The binder covers a surface formed by the target's N-terminal helix, a second helix with the partly acidic loop that follows it, and a nearby strand and loop rich in nonpolar side chains. The target is a nucleotidyltransferase family protein from Actinomycetes, and the binder is a helical minibinder of 87 residues. Nothing here is measured: every structure and outcome is a computed prediction.

Target sequence: MSGPIVLERTIAVHHRLRDAGIPNAVGGALALAYHVDDPRATQDIDINVWVPGDRASDVLDALPADVPWTDETLAVIARDEQVRIFWPVASQVPIPLDLFFASDELHRVAAQRCLTVPMLKTSVEILSATDLAVFKALFDRPKDWPDILALRDAHDSTLDLAEAIRWVTDLVGADDDRVRKLGDLCRHTAG

Starting binder sequence: SSDDEKNEFIEMFIEELEDIKKLLEKGDKKAYKQLKWFRALIKMFGDGDDDEEFLEIVEKLISKYEDGDLTPEEIDDIIEKLEKKKK

Folding the sequences together gives this model.
């Protein structure tokens, strides 16, 4: 059970970035766990960094010293505005650290509505349920849609699927299949 | 080792229960939300028999809270039992 290591490392990244003046929030399955009743397992640390990718060197310099990054890490961020870094654990499989840089108005809005939640003896900022749904719909991986369903089924009054649809529609266009998939979720909850 | 990992999780569980106890003593309704969040974290990181025991404990605490029956003393009793499991 690797839970304490994942939590400790999430706190370390979040707080070091914040203390360096780099706003950020925990995302992905760990943030999802605060919003749903039956979260799925994860070993990943997902951090939304609310600065653009051209600030990558500042971000990487602020990470814990044992996070291994190189010039290739910078090149990946410049190309993709995100990166995965495998963070070693002694005698174990490394923990993936995913960094997602801000590139759009969506990220500015998401940054303004993060939630503060307890984690171990401190607190971290996490993505809202609405923004988790938006980002997961945009990623459109097979596992993202069950995650959005879990958000809907948690009956969290802070989830605004209509807003999520508006954001995804604005970003990918009304004819994109992701808009239809989200719309199907809203129609199923219409009552 | 496996014993070290189990002891670390038990310590994390005890620390979370101590925080929840403080909220109960204040009459702070956040105690319920933190119990549910802790349940979610157990489900997320759990894989195997160890997690079933811890999950059963947390589910019971949630049920007692919902019934209005959860007291700080009951949390202390569970902490004491968890301390004995560390070896």
């Amino acid at each position: 059970m690797s839970g304490p290591i994942v939590l400790e490392r999430t706190i370390a990244v979040h707080h070091r970035l914040r203390d360096a003046g780099i706003p950020n929030a925990v995302g992905g399955a760990l943030a999802l766990a605060y919003h749903v009743d039956d979260p799925r397992a994860t070993q990943d640390i997902d951090i939304n960094v609310w600065v653009p990718g051209d600030r990558a060197s500042d971000v990487l310099d602020a990470l814990p010293a044992d996070v291994p990054w190189t010039d290739e890490t910078l090149a990946v961020i410049a190309r993709d505005e995100q990166v995965r870094i495998f963070w070693p654990v002694a005698s174990q499989v490394p923990i993936p650290l995913d960094l997602f840089f801000a590139s759009d108005e969506l990220h500015r809005v998401a940054a303004q509505r993060c939630l503060t939640v307890p984690m171990l003896k401190t607190s971290v900022e996490i993505l809202s349920a609405t923004d988790l749904a938006v980002f997961k719909a945009l990623f459109d991986r097979p596992k993202d849609w069950p995650d959005i369903l879990a958000l809907r089924d948690a009956h969290d009054s802070t989830l605004d699927l209509a807003e999520a649809i508006r954001w995804v529609t604005d970003l990918v266009g009304a004819d994109d299949d992701r808009v239809r998939k989200l719309g199907d979720l809203c129609r199923h909850t219409a009552g | 080792s496996s014993d070290d990992e189990k002891n670390e999780f038990i310590e994390m569980f005890i620390e979370e229960l101590e925080d929840i106890k403080k909220l109960l003593e204040k009459g702070d309704k956040k105690a319920y939300k933190q119990l549910k969040w802790f349940r979610a974290l157990i489900k997320m990181f759990g894989d195997g028999d160890d997690d079933e025991e811890f999950l059963e404990i947390v589910e019971k605490l949630i049920s007692k809270y919902e019934d209005g029956d959860l007291t700080p003393e009951e949390i202390d009793d569970i902490i004491e039992k968890l301390e004995k499991k560390k070896k």

The binder meets this surface with its first two helices. Each mutant carries substitutions in the binder and is compared with the template, the best design up to that point.

Mutant 1 carries E5L and F38L. E5, in helix 1, only grazes target M1 and Q92, and F38, in helix 2, has no stable contact with the target. The mutant ranks better and becomes the template. L5 also grazes target I5, L38 still makes no contact, and binder W37 loses some of its own, so the contacts do not explain the gain.

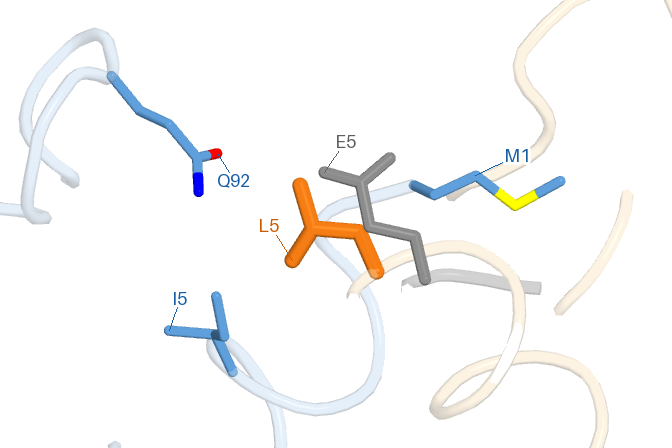
E5L beside target M1, I5 and Q92, with the old side chain gray, the new one orange and target residues blue. Throughout, dashed lines are the polar contacts of just the one model drawn; the description keeps to bonds found in a majority of the models.

Mutant 2 combines F9M and W37L, where F9 rests on target M1 and W37 on target A33 and Y34. It comes out behind in the prediction. M9 adds target P4, but L37 keeps only Y34, suggesting that leucine covers this patch less well than an aromatic ring.

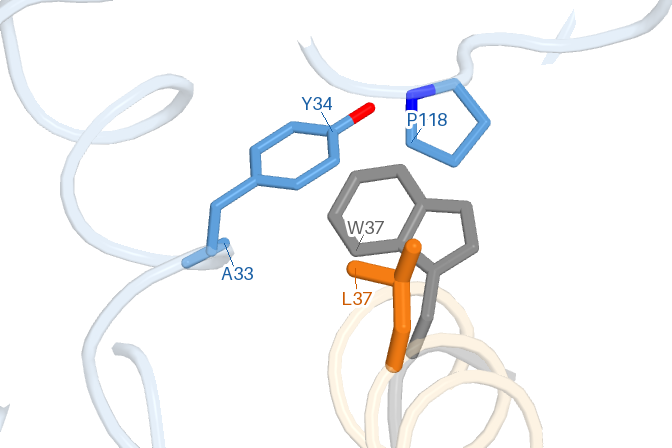
W37L with target A33, Y34 and P118.

Mutant 3 introduces M12F, M44V and F54L. M12 lies against target P4 and L120, M44 spans target L30, A33 and P39, and F54, in helix 3, brushes target M1. This combination ranks worse. F12 retains only L120, V44 only P39, and L54 nothing. Valine may be too short to replace methionine, though the effects cannot be separated.

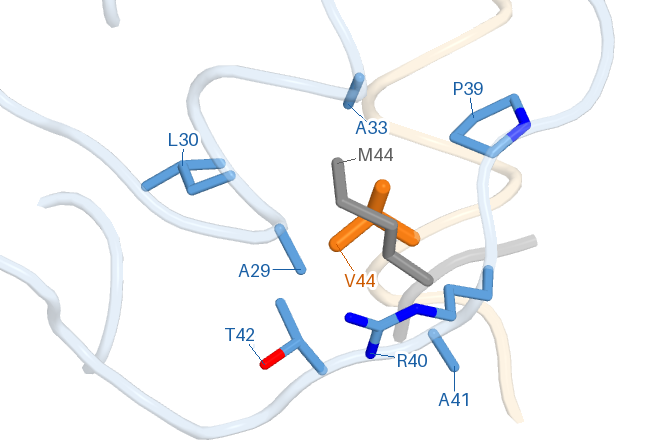
M44V with target L30, A33, P39 and T42.

Mutant 4 pairs L5M, at the interface edge, with F45Q, whose original ring sits against target G3, V6, L7 and T42. By the model, it is far less likely to bind. No reliable pose emerges, plausibly because a polar amide replaces the ring on a largely nonpolar patch.

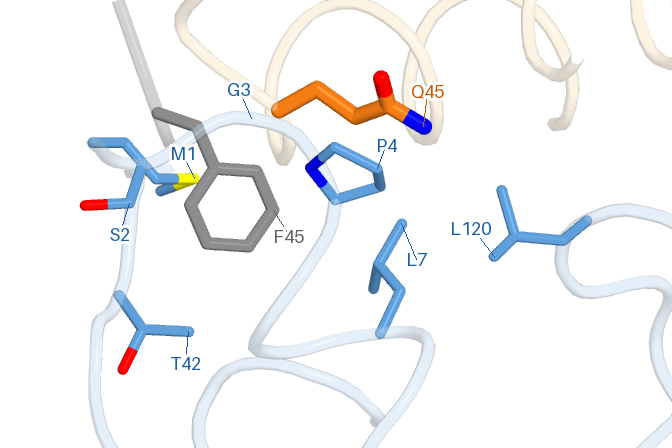
F45Q with target G3, L7 and T42.

Mutant 5 carries F9I, M44R and D47Y. F9 and the loop residue D47 touch target M1, while M44 covers target L30, A33 and P39. The set is predicted to weaken binding. The binder shifts, I9 makes only glancing contact, and Y47 meets target P4, L7 and L120. R44 hydrogen bonds to the P39 backbone but leaves L30 and A33, a nonpolar site that probably suits a charge poorly.

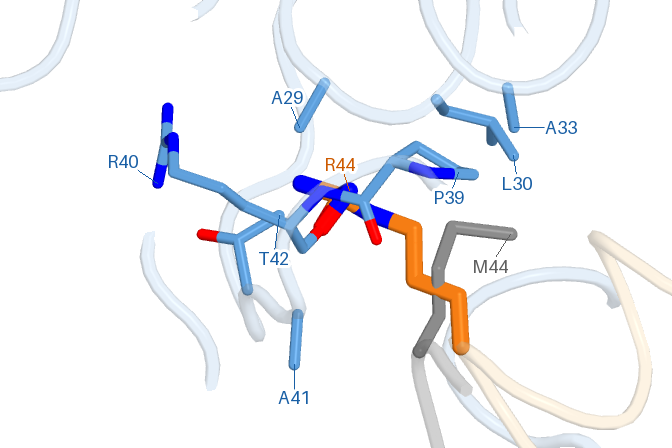
M44R with target L30, A33, P39 and A41.

Mutant 6 has only D19N, at a helix 1 position with no stable target contact in the template. It comes out ahead in the prediction and is carried forward. N19 hydrogen bonds to the backbone of target L120, as binder E16 now does too. Unlike a carboxylate, an amide can donate a hydrogen bond to a backbone carbonyl, which may explain the gain.

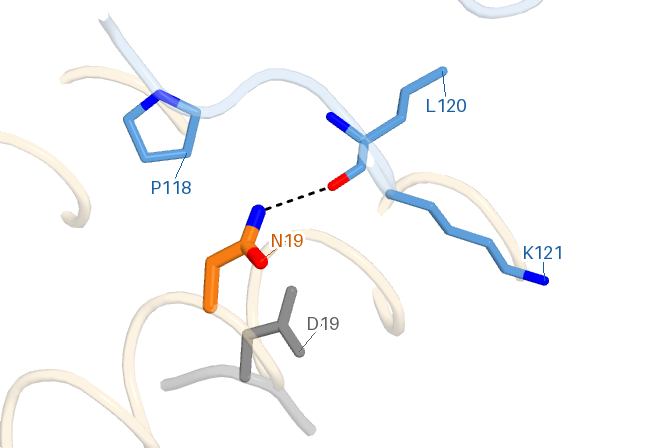
D19N with target P118, L120 and K121.

Mutant 7 joins Q34P and W37F. Q34 rests on target P118, and W37 on target L7, A33, Y34 and M119. It ranks far worse, and the model cannot place it with confidence. Proline lacks the backbone NH that a helix needs and may distort helix 2, although this pair does not isolate it.

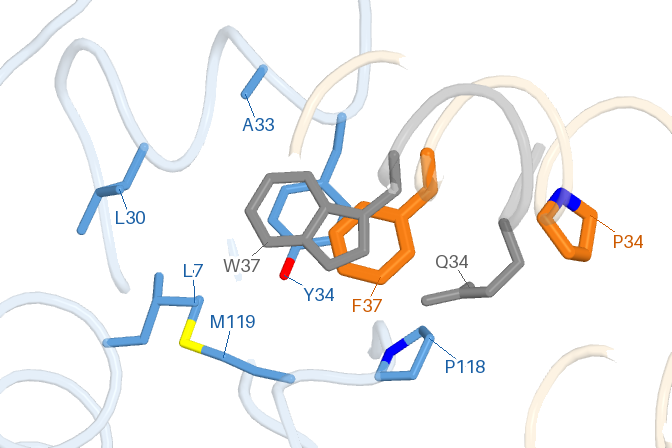
W37F and Q34P with target L7, A33, Y34, P118 and M119.

Mutant 8 alters helix 1 with E8K and M12I. Both original residues touch target P4, and M12 also reaches target L7 and L120. The prediction puts it behind the template. These contacts persist, and binder K8 even adds a salt bridge to target E8, so the contacts leave the decline unexplained.

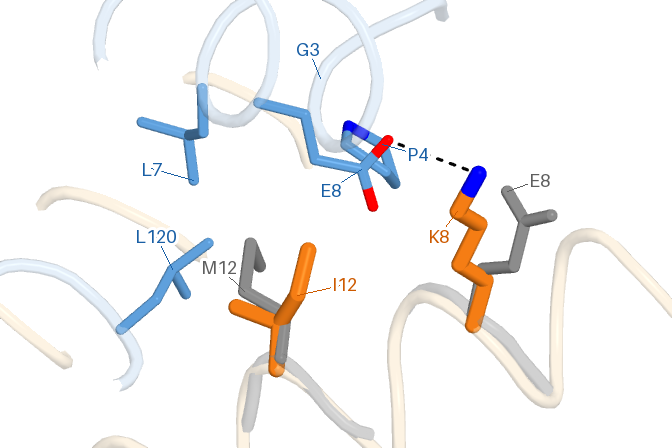
M12I and E8K with target P4, L7, E8 and L120.

Mutant 9 combines E8D and W37Y, replacing the residues against target P4 and against target L7, A33, Y34 and M119, respectively. It ranks worse. D8 keeps P4, while Y37 hydrogen bonds to Y34 but gives up L7 and M119. The hydroxyl may be a poor trade for nonpolar packing, though E8D could contribute.

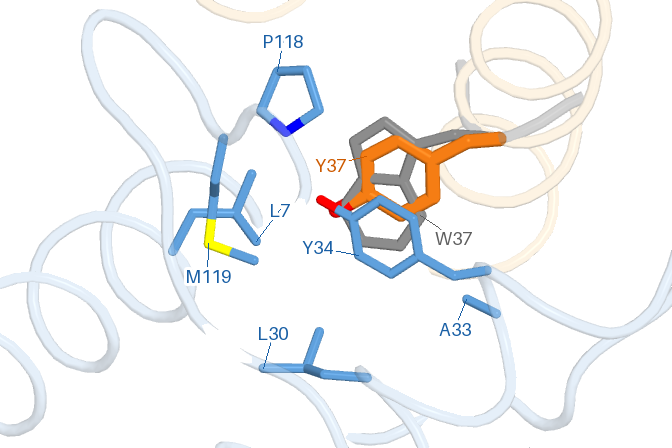
W37Y with target L7, A33, Y34 and M119.

Mutant 10 carries E16R and F45L. E16 bonds to the backbone of target L120, and F45 contacts target G3, V6, L30 and T42. Predicted binding is much weaker, with no dependable pose. Leucine may be too small to stand in for the ring, or arginine may sit badly near target K121.

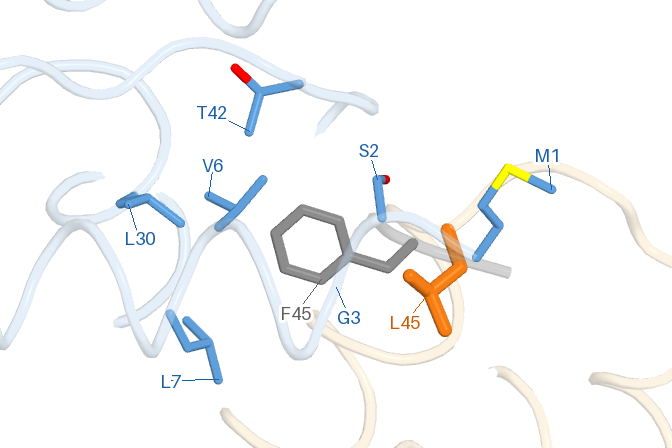
F45L, overlaid on the template's pose, with target G3, V6, L30 and T42.

Mutant 11 introduces E15S and A40E. E15 lies on target L120 and forms a salt bridge with target K121, while A40 fits against target A33 and P39. The mutant falls far behind in the prediction. S15 loses the salt bridge, E40 loses A33, and binder R39 no longer pairs with target D37. Both the missing ion pair and a bulky acid near the target's acidic loop are plausible causes.

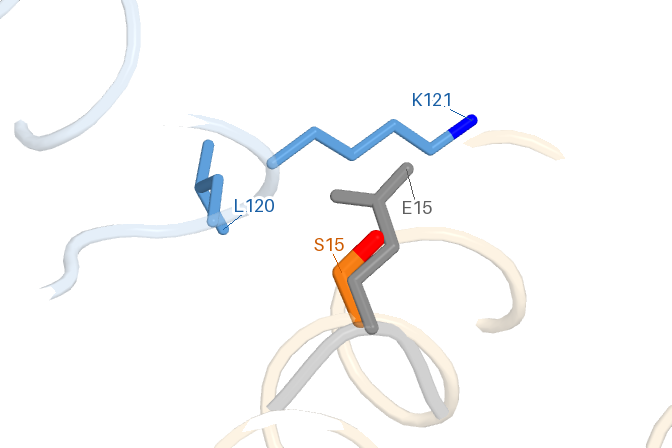
E15S with target L120 and K121.

Mutant 12 pairs the reversion L5E with W37F. L5 just brushes target M1, and W37 covers target L7, A33, Y34 and M119. The model rates it more likely to bind, and it becomes the template. E5 remains peripheral, F37 exchanges L7 for target V117, and binder Q34 gains a hydrogen bond to the backbone of target P118. The smaller ring may let helix 2 settle better, and its acceptance here points to proline as the problem in mutant 7.

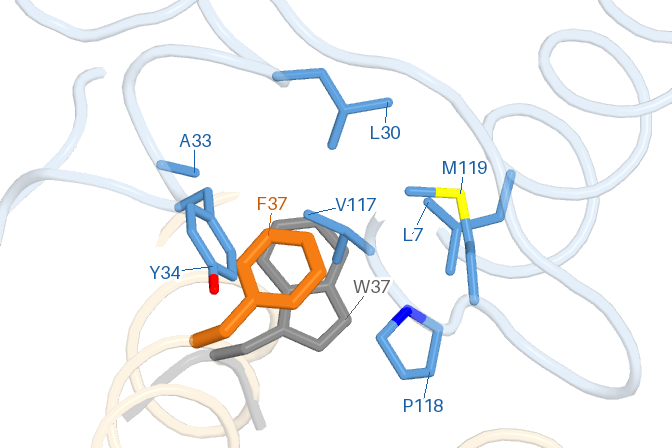
W37F with target L7, A33, Y34, V117 and M119.

Mutant 13 carries F9Y, L41K and F45S. F9 grazes target M1 and P4, L41 touches target L7, and F45 lies on target G3, V6 and L7. It ranks far worse and yields no trustworthy pose. A charge and a small polar group around L7 probably dismantle the nonpolar center of the interface.

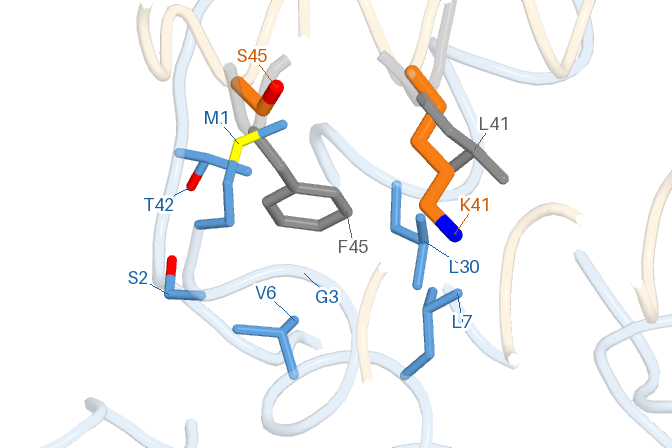
F45S and L41K, overlaid on the template's pose, with target G3, V6 and L7.

Mutant 14 combines F9N, at that lightly engaged position, with E16G, at the residue bonded to the backbone of target L120. The ranking is essentially unchanged, and the template stays. N9 skims target P4 and G16 makes no stable contact, so neither original side chain appears essential.

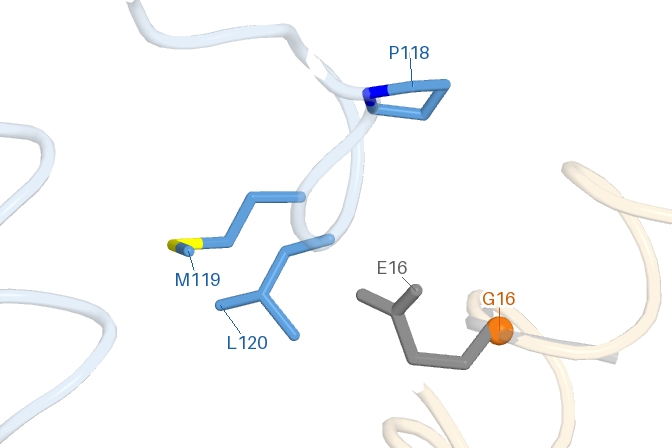
E16G with target P118, M119 and L120.

Mutant 15 introduces K30G, K33R and D47V. K30 has no stable target contact, and D47 touches target M1. K33 lies on target Y34, bonds to its backbone and pairs with target D156. The set is predicted to strengthen binding and forms the new template. R33 keeps the packing and salt bridge without the backbone bond, while G30 and V47 make no stable contact. Binder K36 now engages target H35 and D37, which may help, but no single substitution can be credited.

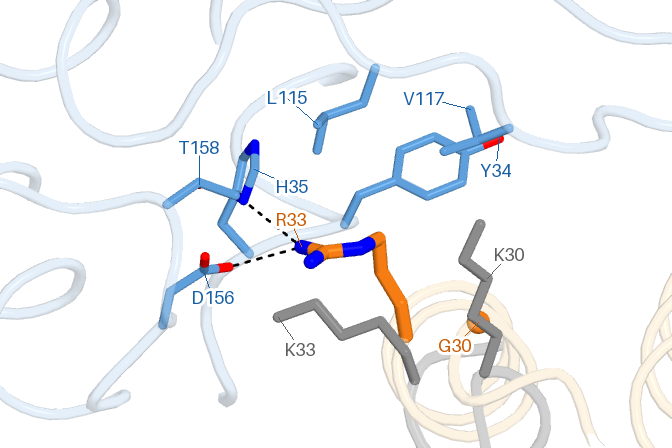
K33R and K30G with target Y34, H35 and D156.

Mutant 16 joins R33V and F45Q. R33 contacts target Y34 and D156, and F45 target G3, V6 and L30. By the model, binding is far less likely, and no pose is well defined. Valine cannot form the salt bridge, but the parallel with mutant 4 makes F45Q the likelier cause.

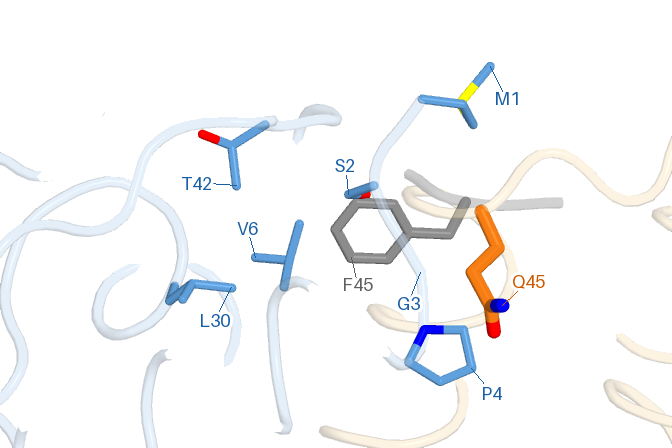
F45Q with target G3, V6, L30 and T42.

Mutant 17 carries E8D and F37M. E8 grazes target S2 and P4, and F37 rests on target L7, A33 and Y34. It ranks worse. D8 only skims P4, and M37 loses L7. A flexible chain may fill this site less well than a ring, though E8D, shared with mutant 9, could also be responsible.

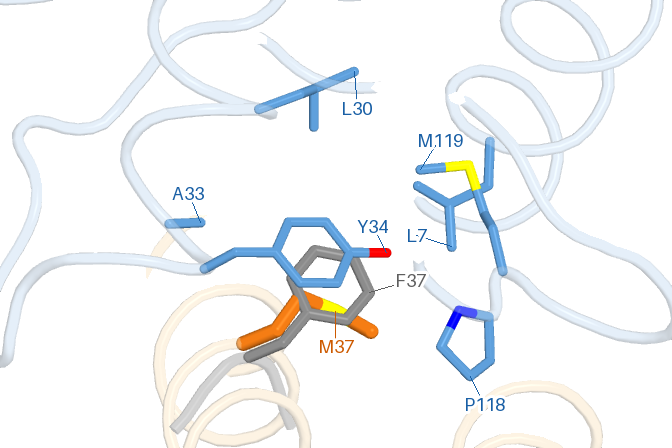
F37M with target L7, A33 and Y34.

The best design is mutant 15, which ranks far better than the start and has a confidently predicted interface. It retains D19N, K30G, K33R, W37F, F38L and D47V.

Final binder sequence: SSDDEKNEFIEMFIEELENIKKLLEKGDKGAYRQLKFLRALIKMFGVGDDDEEFLEIVEKLISKYEDGDLTPEEIDDIIEKLEKKKK

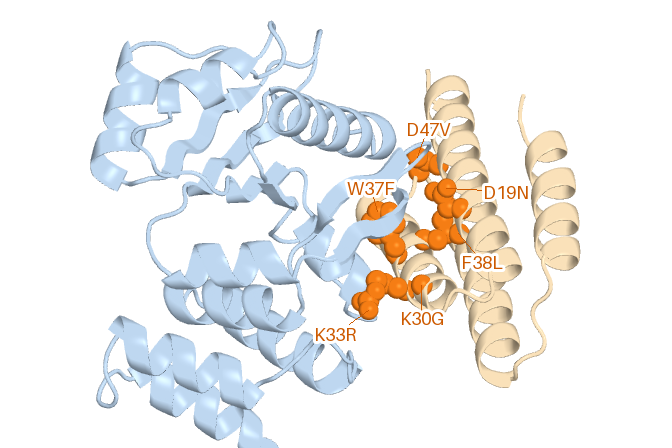
The final complex, with the target pale blue, the binder pale orange and side chains that differ from the start as orange spheres.

The predictions favor a nonpolar center: binder F45 on target G3, V6 and L30, binder F37 and L41 on target L7, and binder M12 between target P4 and L120. Every mutant that replaces F45 loses its pose, although each has other substitutions too. The better-ranked designs also keep a small residue at binder position 40 and methionine at 44.

Around that center, the model favors complementary polar groups: binder N19 and Q34 at the backbone of target L120 and P118, binder E15 opposite target K121, and basic residues at binder positions 33, 36, 39 and 43 facing target D156, D37 and D38. Binder positions 9 and 16 appear more forgiving. The predictions disfavor polar or charged replacements in the center, leucine, methionine or tyrosine at binder position 37, and proline within helix 2.